# Fitting an antibody to a charged site on a DUF2513 protein

This site on a DUF2513 domain-containing protein from Holdemanella posed a mixed chemical problem: an acidic helix, an exposed strand and a patch of nonpolar side chains lay close together. A binder had to cover them while compensating for the water stripped from polar groups. All structures and binding effects described here were computed rather than measured.

Target: MKLNQDLVRLLLSAVEASPEPVNLASLDFEGFTRLEIDSHCEELFDRGFIKGEVNKYIGSTDYIAFCLTPEGSAFLESLTTKKLRFLKKLINPILHFVRDVLVQHFANKF

Starting antibody Fv: VH: DVHLQESGPGLVKPSQSLSLTCYVTGYSITNFSYLTWIRQFPGNKLEWMGYIRYRGRTLYNPSLKNRISITRDTSKNQFFLKLNSVTAEDTASYYCAATIRSFGKRTDYWGQGTTLTVSS VL: QIVLTQSPAIMSASPGEKVTLTCSASSTISKYDLYWYQQKPGSSPKLWIYSTSNLASGVPARFSGSGSGTSYSLTISSLEAEDGASYFCHQDYSNPETFGGGTKLEIK

A model of the two together, with the target as the first chain:
């Protein structure tokens, strides 16, 4: 299964931020369907990133997260670092372009 | 009602492979949260070897990762341990175990254990 | 890996005494992922306490567990003869899962 990095970051962050067990099945994130969220929860538990319980009912599943494992925390950190690095790559060219426009503008004024 | 029983050769020569079977009755192995192999050395030290989760994903002790394989056959309701390239240091009692972790409870089922000796 | 240290390796006590067994972790673990097992000679380990403080099915109420971070304990409020056994702590928070070396509790 291919994982959406933004959704994984959101789910792992929700676990990390909560001082108490959290039911990931009760979370909604704009832009993601219930099916996407639930399938990601299943995979994150299965990969050993989250400690907790997978409680299966007829027709539904709860994902009770106690905490992140060390592996889950490291993975969340790597996703956060990747996002920051990507944003820096996007922002730096924009900043250089803006600087060059301003330099040209002031040079033309005298 | 749930019963686990290990079965294996008892004696294995160095450099050979150890193969153990865990026979499970009273519950489908696909309904446990995970299925585990643990060994206990002379002197009573316990070592977690690895497990296979209900979706089939495995996790192994890094000290054994290049030598260990845990598999299952859901049609026979059995799961297996293979340990390659054994030495005298692998002499131990081997246990299979199955765990249910859900609804605020944890239940373990353990086999009685089987002793494996590695000797030439 | 997380090393679980249990000291002493052997402890003796009389019926009726309060007994506390300790388990020290080399780094912080989640209280939900700390367990205790009881093992008698000739038998496999039995889950005794899970998630630090929850008694497994059939475990007498005289047993209790507590702890957090790196320090955990199992307490028997009034020791009984049948409690003579080896007790192992276990963690499944971090890979590999590990067991403590055990404390053998002998009844005087």
């Amino acid at each position: 299964m291919k994982l959406n990095q933004d959704l994984v970051r959101l789910l792992l962050s929700a676990v990390e931020a909560s001082p108490e067990p959290v039911n990931l099945a009760s979370l909604d994130f704009e832009g993601f369907t219930r099916l996407e969220i639930d399938s990601h929860c299943e995979e994150l538990f299965d990969r050993g990133f989250i400690k907790g319980e997978v409680n299966k009912y007829i027709g539904s599943t709860d994902y009770i997260a106690f905490c992140l494992t060390p592996e889950g925390s490291a993975f969340l950190e790597s996703l956060t670092t990747k996002k920051l690095r990507f944003l820096k790559k996007l922002i730096n060219p924009i900043l250089h372009f803006v600087r060059d426009v301003l330099v040209q503008h002031f040079a033309n004024k005298f | 009602d749930v019963h686990l029983q290990e079965s294996g050769p008892g004696l294995v020569k160095p450099s050979q492979s150890l193969s153990l079977t865990c026979y499970v009755t009273g519950y489908s192995i696909t309904n446990f949260s995970y299925l585990t192999w643990i060994r206990q050395f002379p002197g009573n030290k316990l070592e977690w070897m690895g497990y296979i989760r209900y979706r089939g994903r495995t996790l192994y002790n890094p000290s054994l990762k290049n030598r260990i394989s845990i598999t299952r056959d859901t049609s026979k309701n059995q799961f297996f341990l293979k340990l390659n390239s054994v030495t005298a240091e692998d002499t131990a009692s081997y246990y299979c175990a199955a765990t249910i972790r859900s609804f605020g409870k944890r239940t373990d089922y353990w086999g009685q254990g089987t002793t494996l000796t590695v000797s030439s | 890996q997380i090393v679980l240290t249990q000291s002493p390796a052997i402890m003796s006590a009389s019926p009726g005494e309060k007994v506390t067994l300790t388990c020290s972790a080399s780094s912080t673990i989640s209280k939900y992922d700390l367990y205790w097992y009881q093992q008698k000679p000739g038998s496999s380990p039995k889950l005794w306490i899970y998630s630090t403080s929850n008694l497994a099915s059939g475990v007498p109420a005289r047993f209790s567990g507590s702890g957090s971070g790196t320090s955990y304990s199992l307490t028997i409020s009034s020791l009984e003869a049948e409690d003579g056994a080896s007790y192992f702590c276990h963690q499944d928070y971090s890979n590999p899962e590990t067991f403590g070396g055990g404390t053998k509790l002998e009844i005087k």

Numbering is sequential along each chain. Binder residues are marked heavy or light, and all others belong to the target. Each variant was compared with the parent sequence, the best design up to that point.

## 1. Heavy Arg57Lys/light Asp33Tyr

Heavy Arg57, in CDR-H2, formed salt bridges with target Glu43 and Asp46, while light Asp33, in CDR-L1, lay against Lys51. With both edits, the antibody was predicted to bind far less readily, and they were dropped. No reliable pose emerged, and neither edit could be blamed alone.

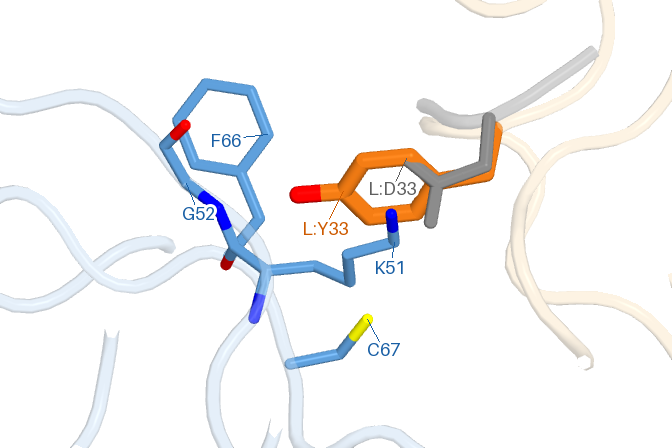
Light Asp33Tyr, with the old side chain gray, the new one orange, and target Lys51, Gly52, Phe66 and Cys67 blue. Here and below, any dashes link polar atoms that lie close in one sampled model; the description keeps to bonds found in a majority of the models.

## 2. Heavy Ser102Arg/light Ser94Ala

Heavy Ser102, in CDR-H3, grazed the target strand from Glu53 to Asn55, and light Ser94, in CDR-L3, rested on Pro70. The pair was predicted to strengthen binding and entered the parent sequence. Contacts were unchanged, leaving the gain unexplained, although alanine may suit a nonpolar proline ring better than serine does.

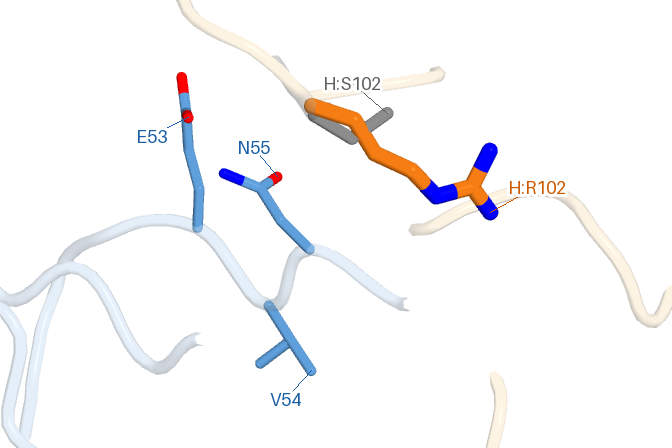
Heavy Ser102Arg beside target Glu53, Val54 and Asn55.

## 3. Heavy Arg101Val/heavy Lys105Leu

In CDR-H3, heavy Arg101 leaned on target Phe66 and heavy Lys105 brushed Glu53. As a result of these edits, computed affinity fell sharply, and both were discarded. The complex could not be modelled confidently. Removing two positive charges near a carboxylate was one plausible cause.

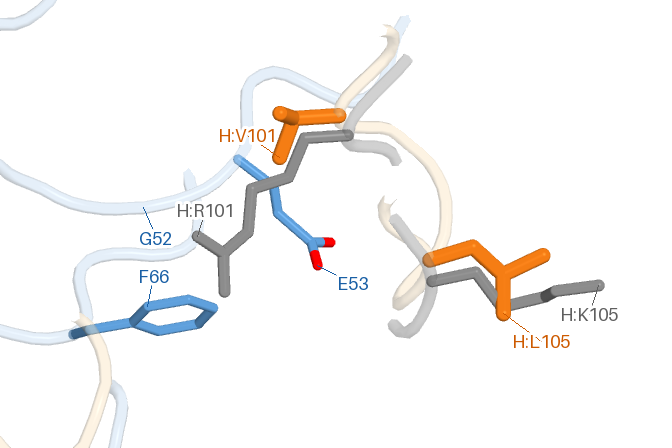
Heavy Arg101Val/heavy Lys105Leu with target Gly52, Glu53 and Phe66.

## 4. Light Tyr32Asn

Light Tyr32, in CDR-L1, covered target Pro21 and Phe66. The variant was expected to bind far more loosely than the parent sequence and was rejected. It gave no dependable pose, but a small, polar amide presumably could not replace an aromatic ring against these nonpolar residues.

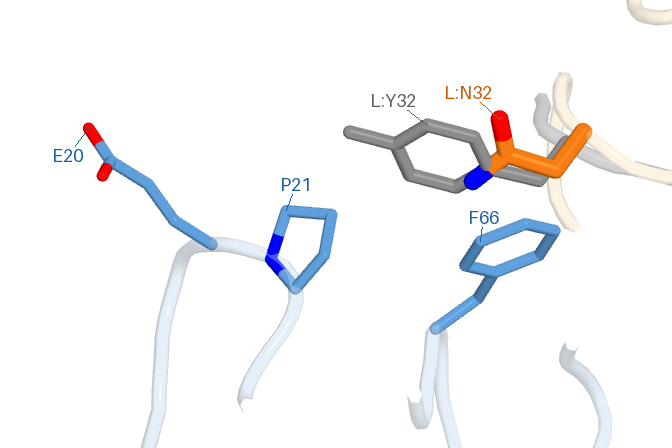
Light Tyr32Asn near target Glu20, Pro21 and Phe66.

## 5. Heavy Leu59Tyr

Heavy Leu59, in CDR-H2, had no consistent contact with the target. With tyrosine there, the antibody was predicted to bind more readily, and the edit was kept. Heavy Tyr59 lay against Arg47 and hydrogen-bonded to the backbone of Asp46 and Arg47. Its longer reach and hydroxyl apparently outweighed the loss of packing between heavy Arg55 and Glu42.

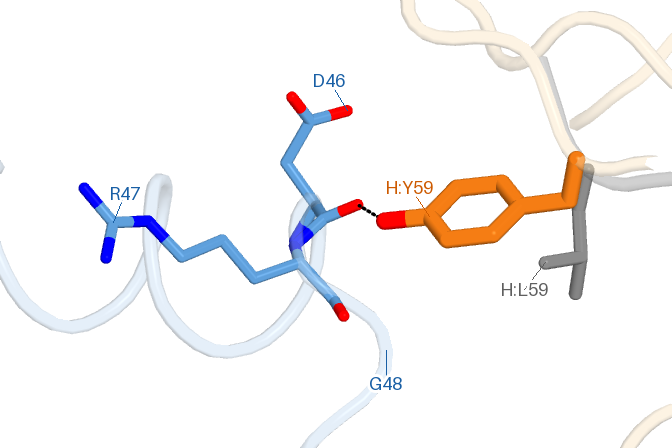
Heavy Leu59Tyr with target Asp46, Arg47 and Gly48.

## 6. Heavy Gly104Phe

Heavy Gly104, in CDR-H3, made a backbone hydrogen bond to target Glu53. Phenylalanine was predicted to weaken binding greatly, so glycine stayed. That bond survived and the ring reached Pro21, Ile64 and Phe66, but heavy Phe103 lost its backbone bond to Asn55. The bulk probably shifted the loop along the strand, at a cost that added packing did not repay.

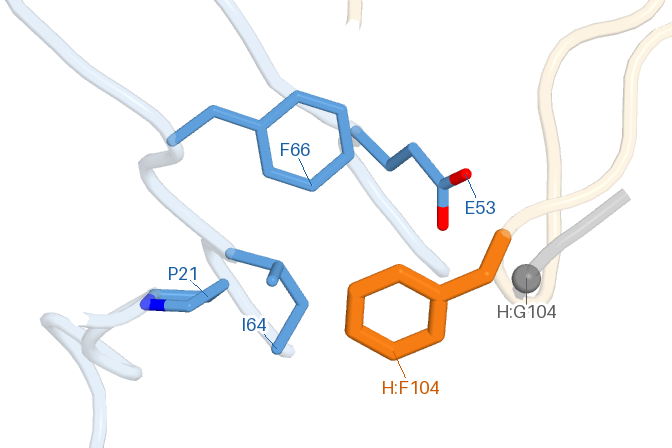
Heavy Gly104Phe among target Pro21, Glu53, Ile64 and Phe66.

## 7. Light Asp33Leu

Light Asp33 sat against target Lys51. Modelled affinity increased with leucine, which was carried forward. Light Leu33 touched both Lys51 and Phe66, and light Ser30 reached Cys67, although light Asp92 lost its salt bridge to Lys51. A hydrocarbon likely suited this aromatic neighborhood better than a carboxylate, which is costly to bury.

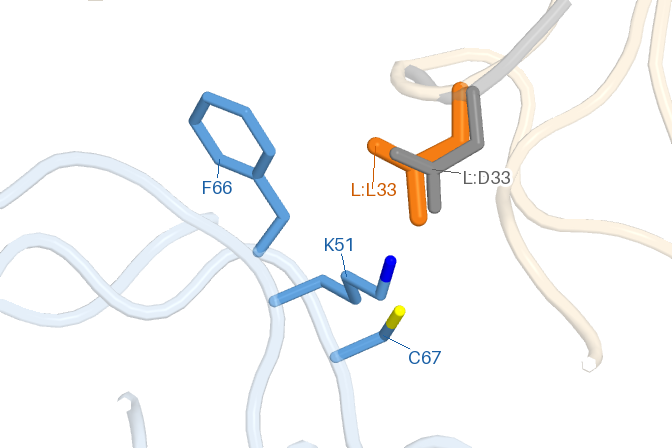
Light Asp33Leu beside target Lys51, Phe66 and Cys67.

## 8. Heavy Phe103Arg

Heavy Phe103, in CDR-H3, made backbone hydrogen bonds to target Glu53 and Asn55 and rested against Asn55 and Tyr57. In predicted binding, the variant was about level with the parent sequence, which stood. Arginine preserved those bonds and the Tyr57 contact, adding a hydrogen bond to the Lys56 backbone. The main chain seemed to matter more than side-chain identity here.

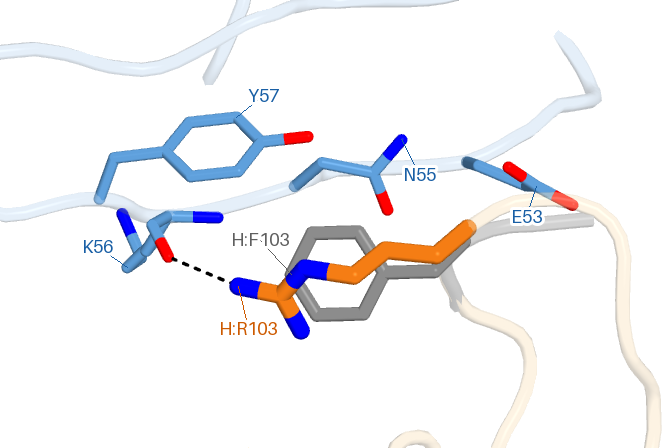
Heavy Phe103Arg with target Glu53, Asn55, Lys56 and Tyr57.

## 9. Heavy Tyr54Phe/heavy Arg102Ile

Heavy Tyr54, in CDR-H2, hydrogen-bonded to target Glu42, while heavy Arg102 skimmed the strand. The variant was predicted to bind less readily and was set aside. Heavy Ile102 remained peripheral, but heavy Phe54 settled on Phe45 and Asp46, and heavy Arg53 lost its salt bridge to Asp46. Losing the hydroxyl may have unsettled CDR-H2, though the edits were not separated.

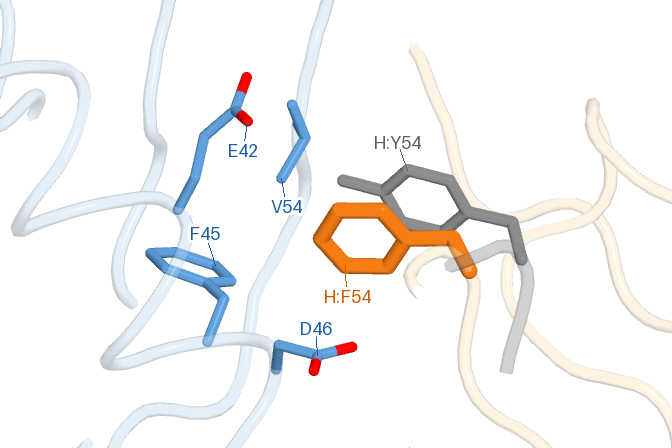
Heavy Tyr54Phe near target Glu42, Phe45, Asp46 and Val54.

## 10. Heavy Gly104Ser

Heavy Gly104 held target Glu53 through its backbone. Serine was predicted to leave binding essentially unchanged and was not adopted. The hydrogen bond persisted, suggesting that phenylalanine had failed through size rather than any strict need for glycine.

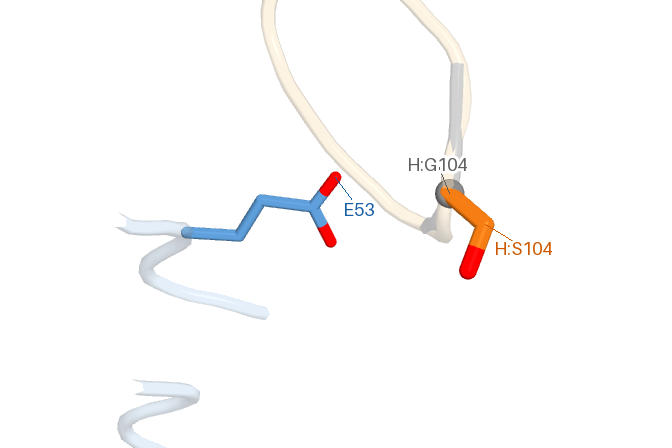
Heavy Gly104Ser beside target Glu53.

## 11. Heavy Arg57Gln/light Tyr93Ile

Heavy Arg57 paired with target Glu43 and Asp46, and light Tyr93, in CDR-L3, spanned Cys67 and Pro70. Computed affinity decreased with these edits, and neither was kept. Heavy Gln57 only brushed Asp46, light Ile93 lost Pro70, and heavy Arg55 switched its salt bridge from Glu43 to Asp46. Lost charge pairing, reduced packing or both could have been responsible.

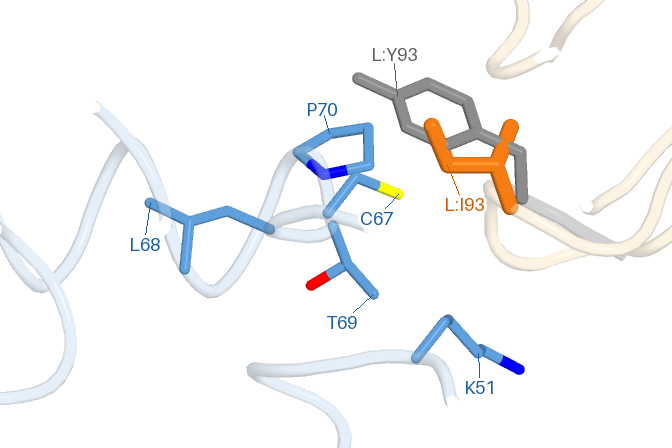
Light Tyr93Ile with target Lys51 and Cys67 through Pro70.

## 12. Heavy Tyr54His/heavy Arg57His

Heavy Tyr54 and heavy Arg57 together engaged target Glu42, Glu43 and Asp46. The variant was expected to bind more loosely, so the parent sequence remained. Heavy His54 scarcely reached Glu42, and heavy His57 hydrogen-bonded to Asp46 without salt bridges. Shorter and mostly neutral, the histidines together probably gripped the acidic helix less well.

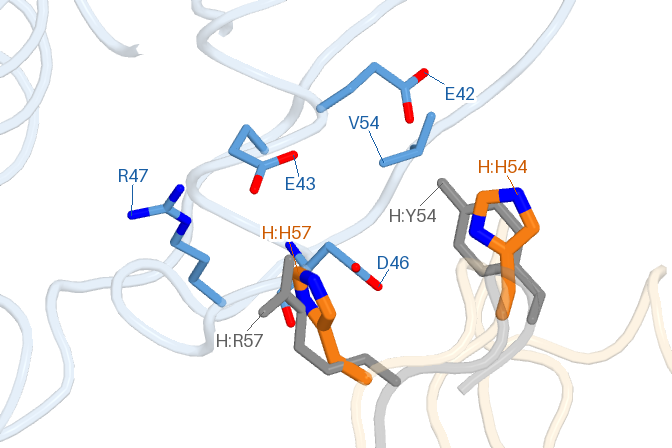
Heavy Tyr54His/heavy Arg57His near target Glu42, Glu43, Asp46 and Arg47.

## 13. Heavy Phe103Tyr

The ring of heavy Phe103 lay on target Asn55 and Tyr57. With tyrosine, the antibody was predicted to bind much as before, and phenylalanine was retained. Existing contacts held, joined by a hydrogen bond to the Lys56 backbone that perhaps only replaced one to water.

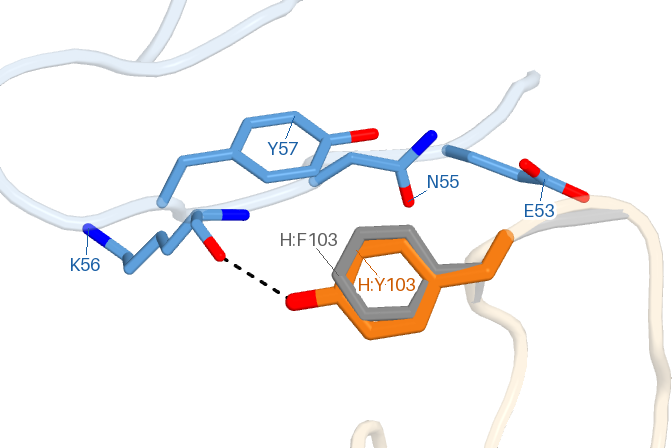
Heavy Phe103Tyr beside target Glu53, Asn55, Lys56 and Tyr57.

## 14. Heavy Arg55Lys

Heavy Arg55, in CDR-H2, formed a salt bridge with target Glu43 and touched Asp46. Lysine was predicted to make little difference to binding and was not taken forward. It lay against Glu42 and Asp46 without the bridge, so a nearby positive charge may have sufficed.

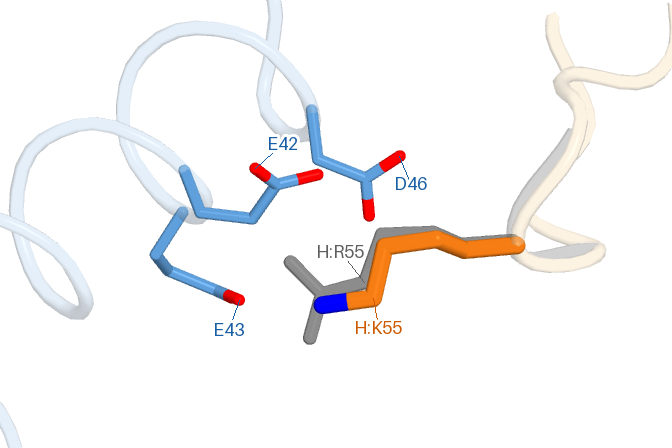
Heavy Arg55Lys with target Glu42, Glu43 and Asp46.

## 15. Heavy Arg102Ser

Heavy Arg102 made only glancing contact with target Glu53, Val54 and Asn55. Modelled affinity held on reverting to serine, and the parent sequence kept arginine. Contacts were equally sparse afterward. This suggested that light Ser94Ala had supplied the gain in variant 2, although the background had since changed.

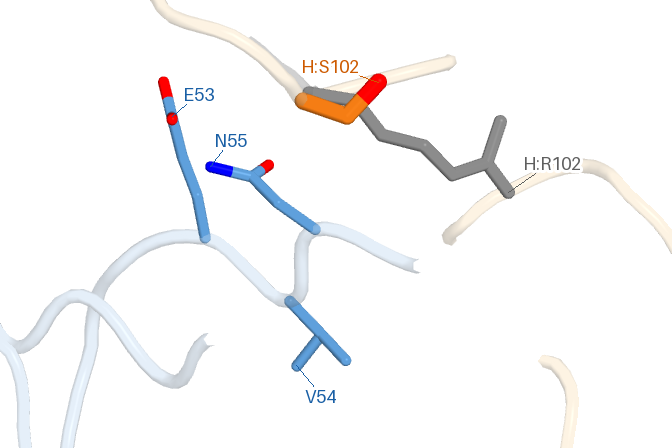
Heavy Arg102Ser near target Glu53, Val54 and Asn55.

## 16. Heavy Arg57Thr

Heavy Arg57 bridged target Glu43 and Asp46 but also sat close to the positive Arg47. Predicted binding was hard to distinguish from that of the parent sequence, which was retained. Threonine made just a hydrogen bond to Asp46. Relief of charge repulsion may have offset the lost salt bridges.

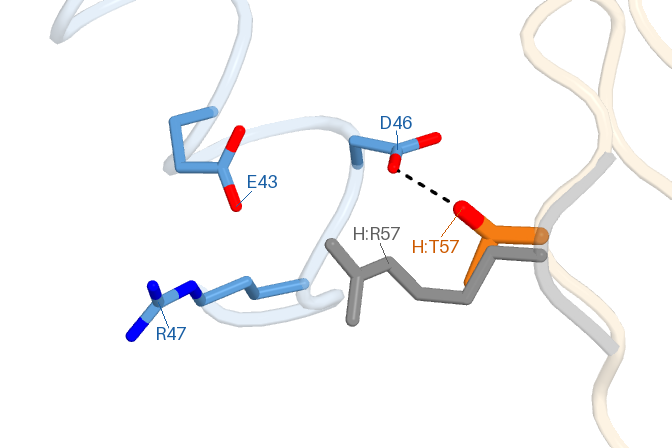
Heavy Arg57Thr beside target Glu43, Asp46 and Arg47.

## 17. Heavy Tyr51Glu/heavy Arg57His

Heavy Tyr51, in CDR-H2, grazed target Lys51, while heavy Arg57 paired with Glu43 and Asp46. This variant was predicted to bind less readily and was dropped. Heavy Glu51 found no stable partner, heavy His57 hydrogen-bonded to Asp46, and heavy Arg53 lost its Asp46 salt bridge and approached Lys51. The new carboxylate may have diverted heavy Arg53, but neither edit was tested alone.

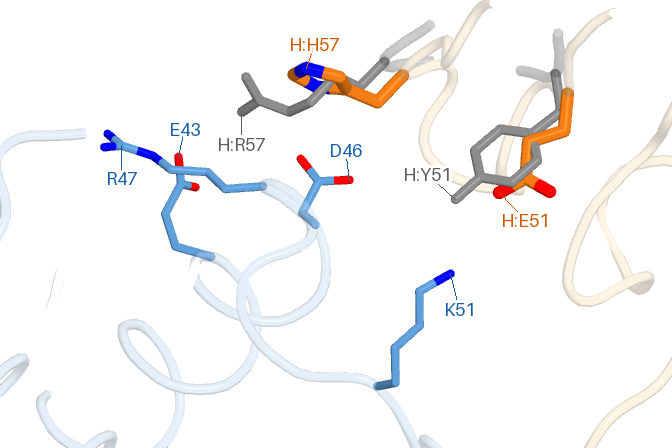
Heavy Tyr51Glu/heavy Arg57His with target Glu43, Asp46, Arg47 and Lys51.

## What the predictions favored

The best design was variant 7, carrying heavy Leu59Tyr/Ser102Arg and light Asp33Leu/Ser94Ala. It was predicted to bind far better than the starting antibody.

Final sequence: VH: DVHLQESGPGLVKPSQSLSLTCYVTGYSITNFSYLTWIRQFPGNKLEWMGYIRYRGRTYYNPSLKNRISITRDTSKNQFFLKLNSVTAEDTASYYCAATIRRFGKRTDYWGQGTTLTVSS VL: QIVLTQSPAIMSASPGEKVTLTCSASSTISKYLLYWYQQKPGSSPKLWIYSTSNLASGVPARFSGSGSGTSYSLTISSLEAEDGASYFCHQDYANPETFGGGTKLEIK

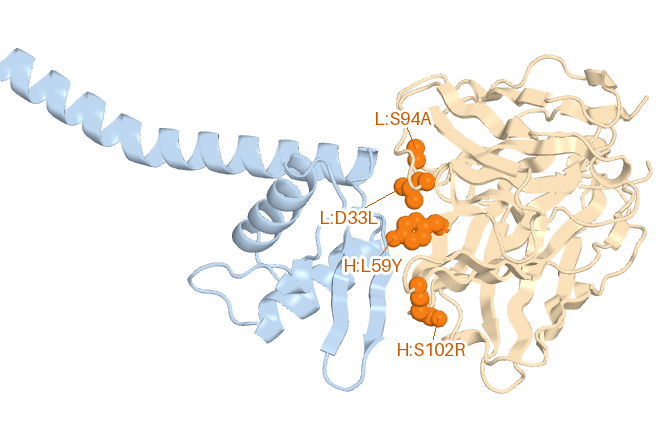
The final complex, with the target pale blue, the binder pale orange, and side chains that differ from the start as orange spheres.

At the acidic helix, the predictions favored tyrosine at heavy 59, reaching the target backbone. Variants that broke the heavy Tyr54 bond to Glu42 or the heavy Arg53 bridge to Asp46 fared worse, though always with paired edits. Other salt bridges were negotiable, since heavy 55 accepted lysine and heavy 57 threonine.

Along the strand, they favored intact backbone hydrogen bonds from heavy 103 and 104. Heavy 103 tolerated phenylalanine, tyrosine or arginine, whereas heavy 104 needed to stay small. Over the nonpolar patch, they favored tyrosine at light 32, leucine at light 33 and, less certainly, tyrosine at light 93 and alanine at light 94.

The clearest things to avoid were bulk at heavy 104 and a small polar replacement for light Tyr32. Paired edits also cautioned against tyrosine at light 33, an acid at heavy 51, and stripping the positive charges from heavy 101 and 105 together.